Interviewer: The target is soluble epoxide hydrolase from Oceanobacillus oncorhynchi.

Target sequence: MKFIDMNGKKIEILSKRNGKPAILILAGMGSPFYEWEEIISALEENSQIIMFHRPGLGESEFTNTKKSTENVTKEIIQILEKLNITEPVVLIGHSYGGLCAQHLSKIYPNKIRGLLLLVMLV

Starting binder: SPSNYRYVVAPLRPGVKIEKARTLTGIVRVRGREFVSEVMEFTFTDGKKYYIVLDNDPTAPLIVPSEEVEVEPLDN

This is the structural model for those sequences.
């Protein structure tokens, strides 16, 4: 696990592998890394895999910032910059993370190479 | 010209997860167009495959239902 400083707060980052395109997984609210371990392994071999614990989850510090899709999008851009990820990424979005992924793709289309939206059927 | 078909929706039954992902070159067929592109192929535990078209123009992206995107992998 890695940590980055985001506006004076420690944010916990999962980053594995170095391959391109990098894949950023945007999970639902309160979803920790361990719920995604099997999927992360399956995405494996050549792509860099990135996740982060949102403020207040895991080892990430709390913030007073509301958890709107707009604010999460700003956090994601800062994280990509701190990780020196300059090429467009592939997004995988689930639940609330899917809403964030769509918002991010609308506002920063040049930073997103593709988007897979996971939608659970009832 | 480059395609905008890089956003795909994968409707999943409960318990279905991504099993594997890989990047490959393939013939993409979507909405009456056919072209060669790098794609990211996602294989799910129910045997279904979904594709993201990687060689596209980001200035006008389209969200495409997965059933509208067909990919024929190239052997090389």
């Amino acid at each position: 696990m890695k940590f980055i400083d985001m506006n004076g707060k420690k944010i916990e980052i999962l980053s594995k592998r170095n391959g391109k395109p990098a894949i950023l997984i945007l999970a639902g609210m309160g979803s920790p890394f361990y719920e995604w371990e099997e999927i992360i392994s399956a995405l494996e071999e050549n792509s860099q895999i990135i996740m982060f614990h949102r403020p207040g989850l895991g080892e990430s510090e709390f913030t007073n910032t509301k958890k709107s899709t707009e604010n999460v999008t700003k956090e994601i851009i800062q994280i990509l910059e701190k990780l020196n990820i300059t090429e467009p990424v592939v997004l995988i979005g689930h639940s609330y993370g899917g809403l964030c992924a769509q918002h991010l793709s609308k506002i920063y289309p040049n930073k997103i190479r593709g988007l897979l939206l996971l939608v659970m059927l009832v | 010209s480059p395609s905008n078909y890089r956003y795909v929706v994968a409707p999943l039954r409960p318990g279905v997860k991504i099993e594997k992902a890989r990047t490959l070159t393939g013939i993409v067929r979507v909405r009456g167009r056919e072209f060669v592109s790098e794609v990211m192929e996602f294989t799910f535990t129910d045997g279904k495959k979904y594709y993201i078209v990687l060689d596209n123009d980001p200035t006008a992206p389209l969200i495409v239902p997965s059933e509208e995107v067909e990919v024929e992998p190239l052997d090389n």

Designer: Every structure and binding effect here is computed rather than measured.

Interviewer: Is p.Asp55Arg worth synthesizing for tighter binding?

Designer: Probably not; predicted binding is unchanged. The binder's loop aspartate has no steady contact, and arginine only grazes target Arg113. The starting design remains the incumbent.

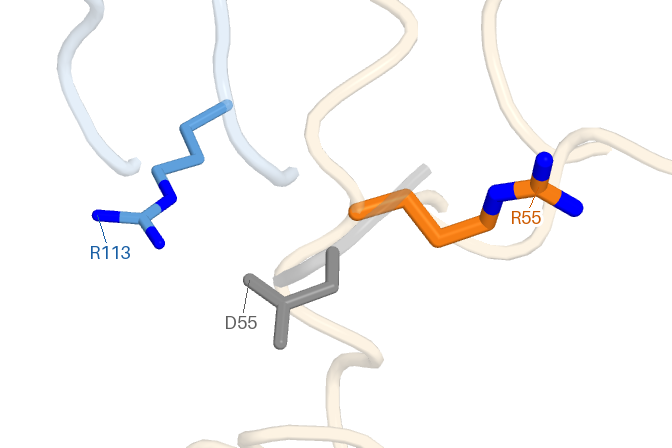
The p.Asp55Arg substitution near target Arg113, with the old side chain gray, the new one orange and target residues blue. Throughout, dashed lines are the polar contacts of just the one model drawn; the text goes by what most predictions agree on, which may be fewer bonds.

Interviewer: Claim: p.Ile52Val/p.Asp55Arg/p.Asn56Asp is predicted to beat the incumbent. Agree or disagree?

Designer: Agree, and it becomes the incumbent. Binder Val52 keeps isoleucine's strand packing against target Gly114, Leu115 and Leu116. In the binder's loop, Arg55 now hydrogen-bonds to the backbone of target Pro109, Ile112 and Arg113, while Asp56 adds a salt bridge to Arg113. Moving the negative charge along may suit that arginine, but no substitution earns sole credit.

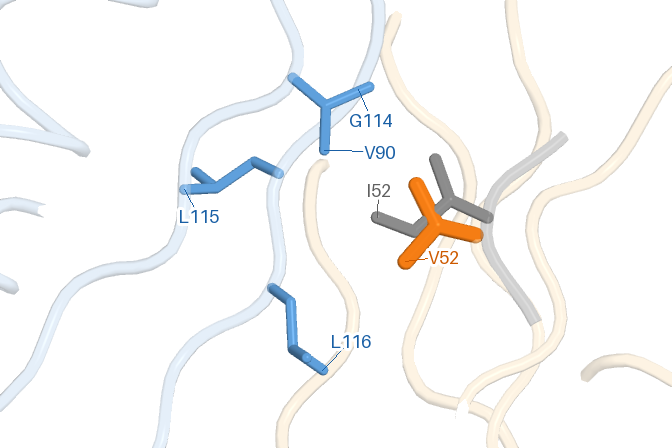
The p.Ile52Val substitution with target Val90, Gly114, Leu115 and Leu116.

Interviewer: Describe how p.Lys17Asn/p.Leu54Tyr/p.Leu62Ile binds.

Designer: About like the incumbent in the model, so nothing changes hands. In the binder's loops, Tyr54 extends its packing to target Pro21 and Val90, but Asn17 loses the salt bridge to target Glu38, and Ile62 leaves target Leu115. Gains and losses may cancel.

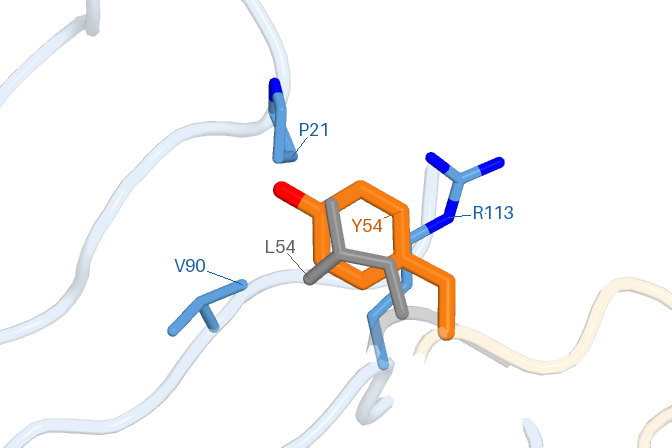
The p.Leu54Tyr substitution with target Pro21, Val90 and Arg113.

Interviewer: Would p.Glu19Tyr/p.Asp56Ser/p.Pro58Leu be worth making?

Designer: No, it is predicted to bind worse. Uncharged binder Ser56 loses the salt bridge to target Arg113, a plausible cost. Binder Leu58 gives up proline's packing against target Asn110, while binder position 19 only skims target Ala42 either way.

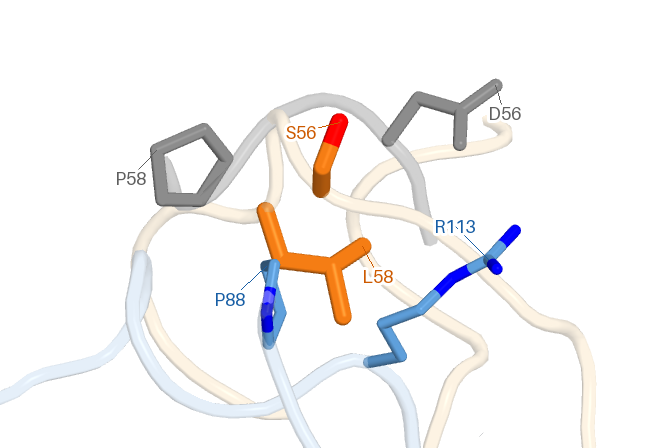
The p.Pro58Leu/p.Asp56Ser substitutions with target Pro88 and Arg113, the old binder laid onto the new pose.

Interviewer: Suppose I claim p.Tyr7Ile improves predicted binding.

Designer: I disagree; it comes out worse. In the binder's first strand, isoleucine still meets target Leu115 and Leu117 but loses Gln102. Tyrosine's longer, aromatic side chain probably bridges the target's strand and helix better.

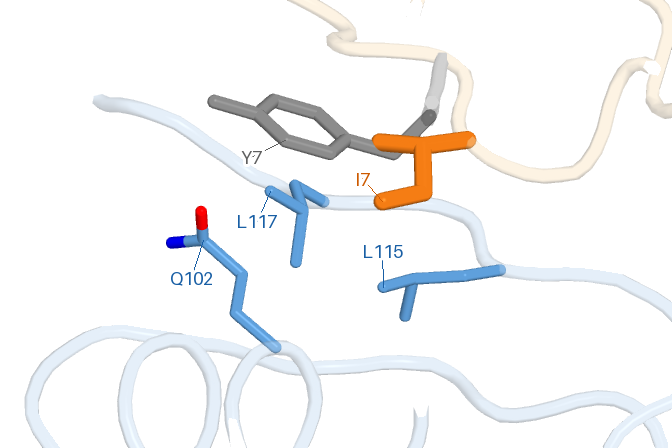
The p.Tyr7Ile substitution with target Gln102, Leu115 and Leu117.

Interviewer: How does p.Tyr50Ala compare?

Designer: It is modelled to bind more tightly and becomes the incumbent. Binder Tyr50, in the fourth strand, has no steady contact, and alanine merely brushes target Leu116. Elsewhere, binder Arg6 gains a hydrogen bond to target Ile112's backbone, and binder Tyr7 gains packing against target Ser105 and Ile112. Removing bulk may let the binder settle differently.

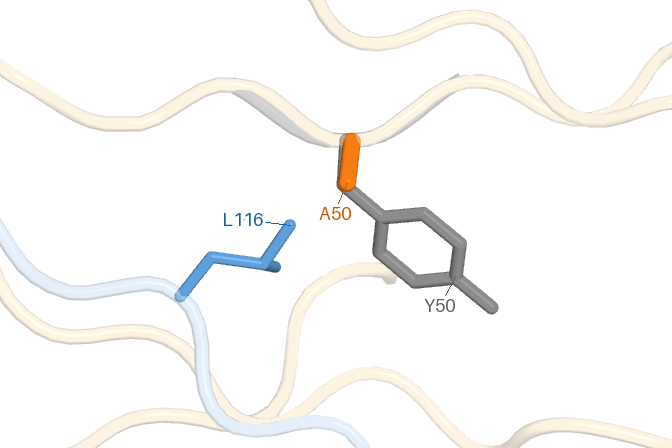
The p.Tyr50Ala substitution beside target Leu116.

Interviewer: Should I synthesize p.Tyr7Leu/p.Leu12Met/p.Glu38Trp?

Designer: No, predicted binding is far worse. Binder Leu7 retains only a glancing contact with target Leu115, and binder Met12 keeps its backbone bonds but loses packing against target Met120. Replacing the binder's Glu38 removes a salt bridge to target Arg113. Any of these could contribute.

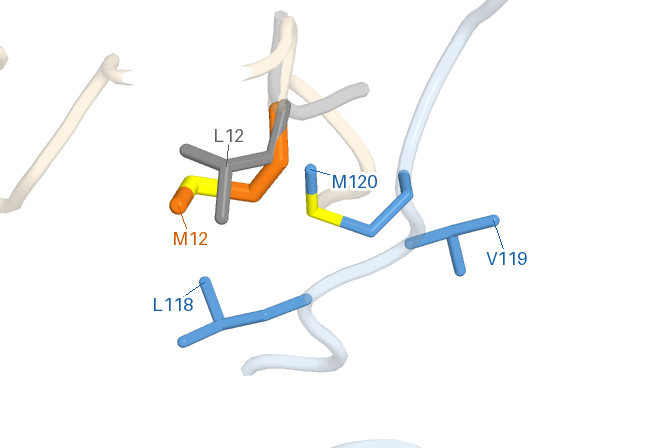
The p.Leu12Met substitution with target Leu118, Val119 and Met120.

Interviewer: Claim: p.Arg13Pro/p.Ala21Ser is the better predicted binder.

Designer: Disagree; it's about equal, so the incumbent stays. Binder Pro13 drops faint loop contacts with target Met120 and Leu121, while binder Ser21 gains a backbone hydrogen bond to target Asn46. Both positions seem peripheral.

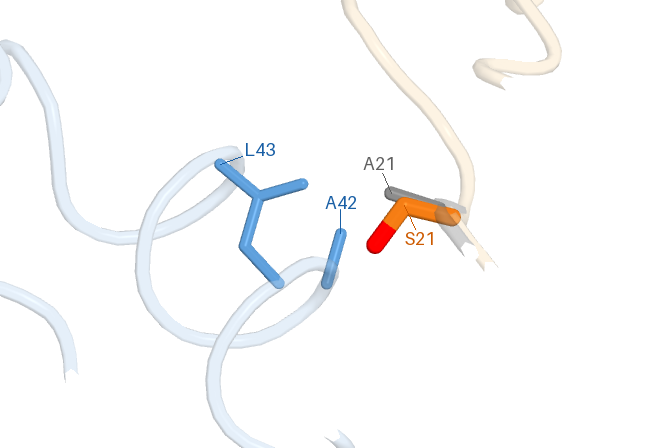
The p.Ala21Ser substitution near target Ala42 and Leu43.

Interviewer: Describe the binding of p.Ala10Lys/p.Leu12Trp/p.Leu54Val.

Designer: Far weaker than the incumbent's, by prediction. Binder Trp12 reaches target His94 but loses the backbone bond to target Leu121. Binder Lys10 keeps its strand pairing and brings a charged side chain against nonpolar target Leu118, while binder Val54 still meets target Arg113. Crowding or a poorly accommodated charge could outweigh the added packing.

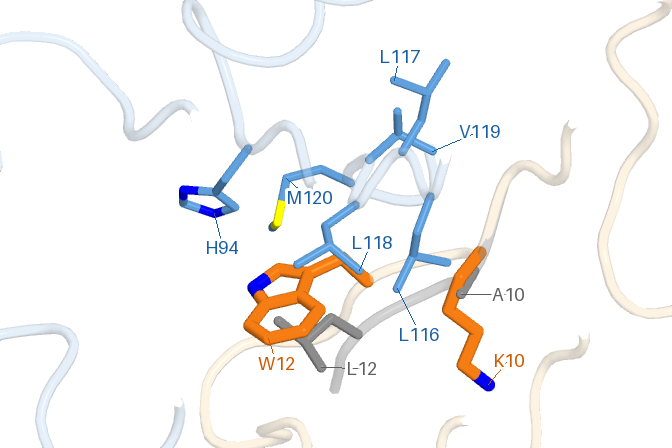
The p.Leu12Trp/p.Ala10Lys substitutions with target His94 and Leu116 through Met120.

Interviewer: Is p.Arg6Pro worth making?

Designer: No, expect weaker binding. Binder Arg6, just before the first strand, hydrogen-bonds to the backbone of target Ile112 and Leu115; proline holds neither. It lacks a backbone NH and restricts the chain, which may hinder the strand's approach.

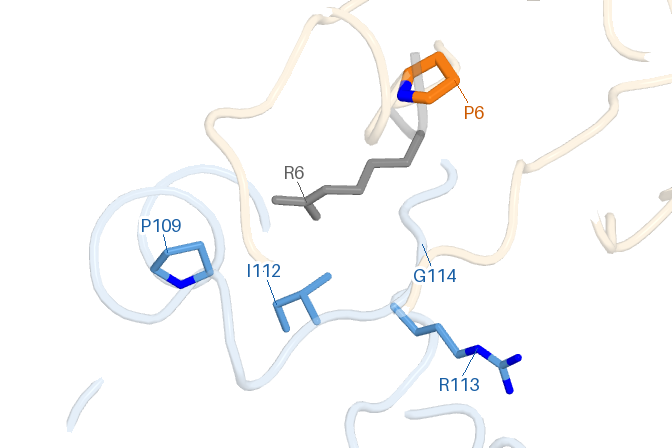
The p.Arg6Pro substitution with target Pro109, Ile112, Arg113 and Gly114.

Interviewer: Would you agree that p.Tyr7Val/p.Val9Tyr/p.Ile18Val improves predicted binding?

Designer: No, it is far worse. Binder Val7 loses tyrosine's broad packing, and binder Val18 loses target Ile92. Binder position 9 switches from packing against target Leu117 and Val119 to Leu118, with a new backbone bond to Leu117, suggesting that the strand slips.

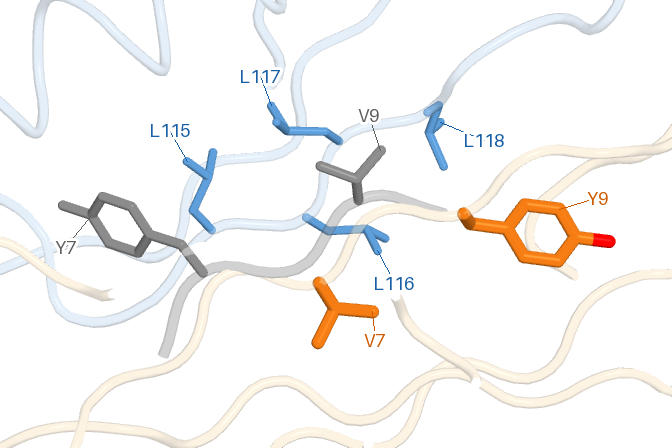
The p.Tyr7Val/p.Val9Tyr substitutions with target Leu115 through Leu118, the old binder laid onto the new pose.

Interviewer: How does p.Arg13Val/p.Val52Ala bind?

Designer: Much more weakly in the model. Binder Ala52 loses valine's packing against target Gly114 and Leu116, and binder Val13 loses arginine's faint contacts. Since proline at 13 is tolerated in another variant, I suspect alanine underfills a hydrophobic space.

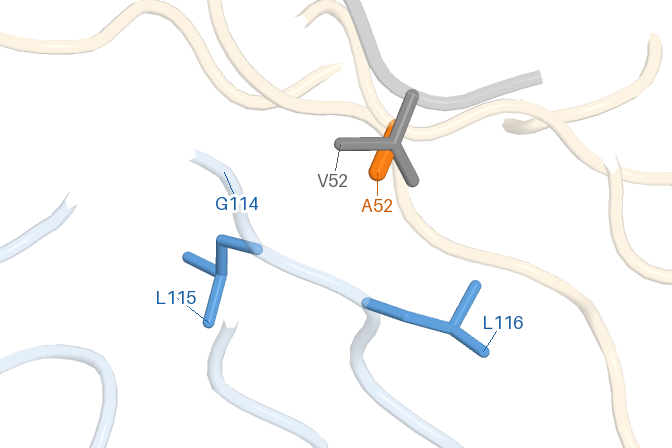
The p.Val52Ala substitution with target Gly114, Leu115 and Leu116.

Interviewer: Does p.Pro11Thr/p.Thr59Met merit synthesis?

Designer: Likely yes; it is predicted to bind better and becomes the incumbent. Binder Thr11 lies against target Leu121 as proline does, but suits a strand better. Binder Met59 gains a light touch on target Pro109, which binder Ala60 now also meets. Other contacts disappear, including binder Glu38's salt bridge, so contacts don't clearly explain the gain.

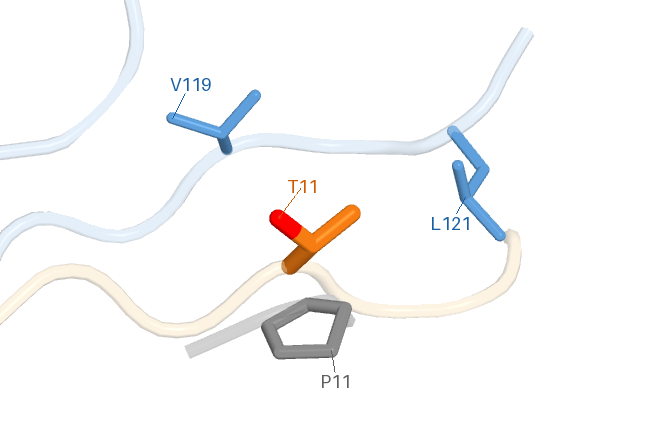
The p.Pro11Thr substitution with target Val119 and Leu121.

Interviewer: Claim: p.Val9Pro/p.Ala10Trp is expected to outperform the incumbent.

Designer: Disagree; it's level, and the incumbent stays. Binder Pro9 preserves packing against target Leu117 and Val119, and binder Trp10 keeps its backbone bonds while adding nonpolar contact with target Leu118. Binder Arg6 loses its hydrogen bonds, so either gains compensate or those bonds are dispensable here.

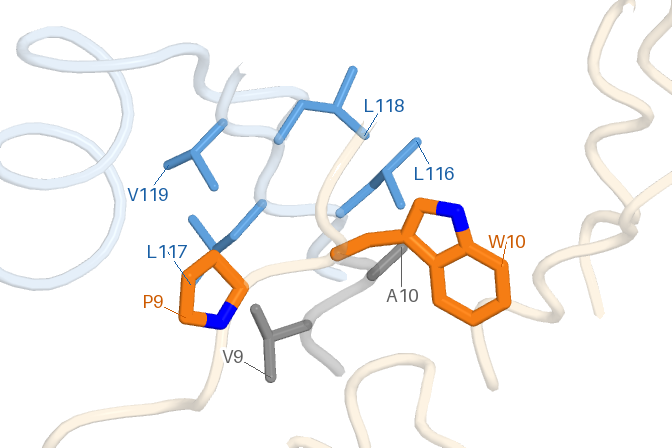
The p.Ala10Trp/p.Val9Pro substitutions with target Leu116 through Val119.

Interviewer: Describe how p.Val8Tyr/p.Leu12Ser/p.Arg13Tyr fares.

Designer: Its computed binding is weaker. Binder Tyr8 and Ser12 lose their backbone pairing, and serine gives up target Leu118; binder Tyr13 only skims target Val119. Binder Val9 and Thr11 take over bonds to the target strand, suggesting a less favorable alignment.

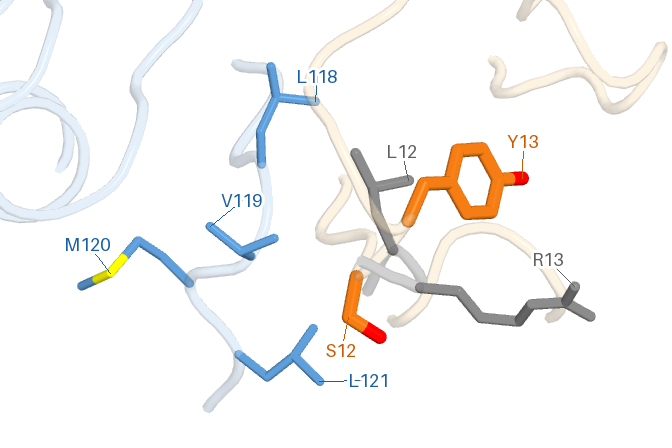
The p.Leu12Ser/p.Arg13Tyr substitutions with target Leu118 through Leu121.

Interviewer: Is p.Tyr7His/p.Thr23Ile/p.Phe44Pro worth synthesizing?

Designer: No, it is predicted to be far worse, with no reliable bound arrangement to read contacts from. In the incumbent, binder Tyr7 packs against target Ser105, Ile112 and Leu115, binder Thr23 grazes target Pro21, and binder Phe44 covers target Leu118. Losing both aromatic side chains, or putting proline in the third strand, might be responsible.

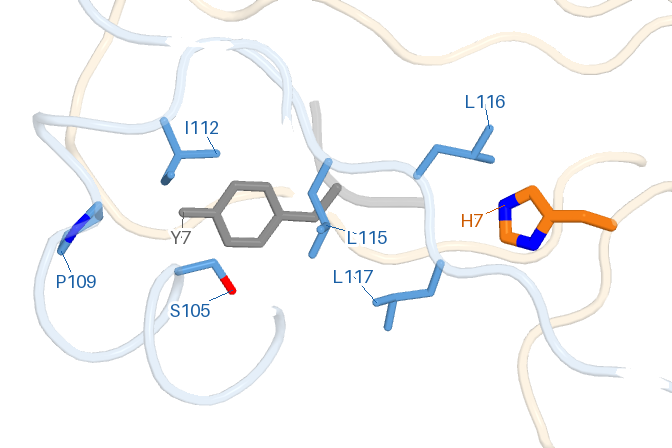
The p.Tyr7His substitution with target Ser105, Pro109, Ile112 and Leu115 through Leu117, the variant laid onto the earlier design's pose.

Interviewer: Which design is best overall?

Designer: The one carrying p.Pro11Thr/p.Tyr50Ala/p.Ile52Val/p.Asp55Arg/p.Asn56Asp/p.Thr59Met. It is predicted to bind far better than the start, with a confidently modelled interface.

Final binder: SPSNYRYVVATLRPGVKIEKARTLTGIVRVRGREFVSEVMEFTFTDGKKAYVVLRDDPMAPLIVPSEEVEVEPLDN

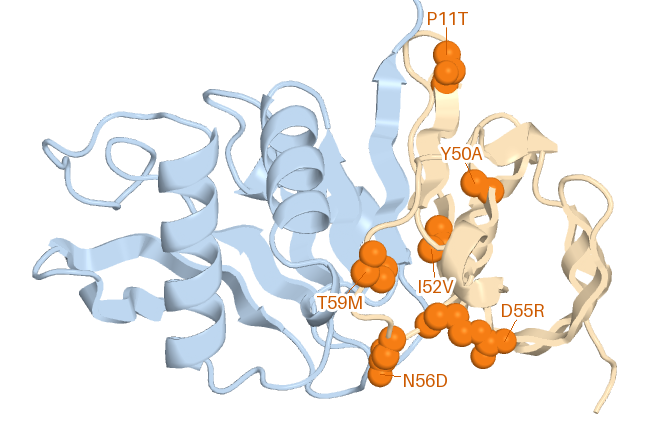
The final complex, with the target pale blue, the binder pale orange and side chains differing from the start as orange spheres.

Interviewer: What does this target want from a binder?

Designer: The predictions favor a strand whose Val8, Ala10 and Leu12 pair, backbone to backbone, with target Leu115 through Leu121. They favor aromatic tyrosine at binder position 7 and arginine over proline at 6. Hydrophobic binder Ile18, Met40, Phe42, Phe44 and Val52 cover the target's nonpolar strands. Near target Arg113, the favored binder loop combines Arg55 with acidic Asp56, and binder position 50 does better small.

They disfavor replacing binder Tyr7 with an aliphatic residue. Changing binder Leu12, shrinking Val52 or removing Asp56's charge also looks risky, although those changes appear only alongside others. Extra packing seems to offer little when the strand pairing is disturbed.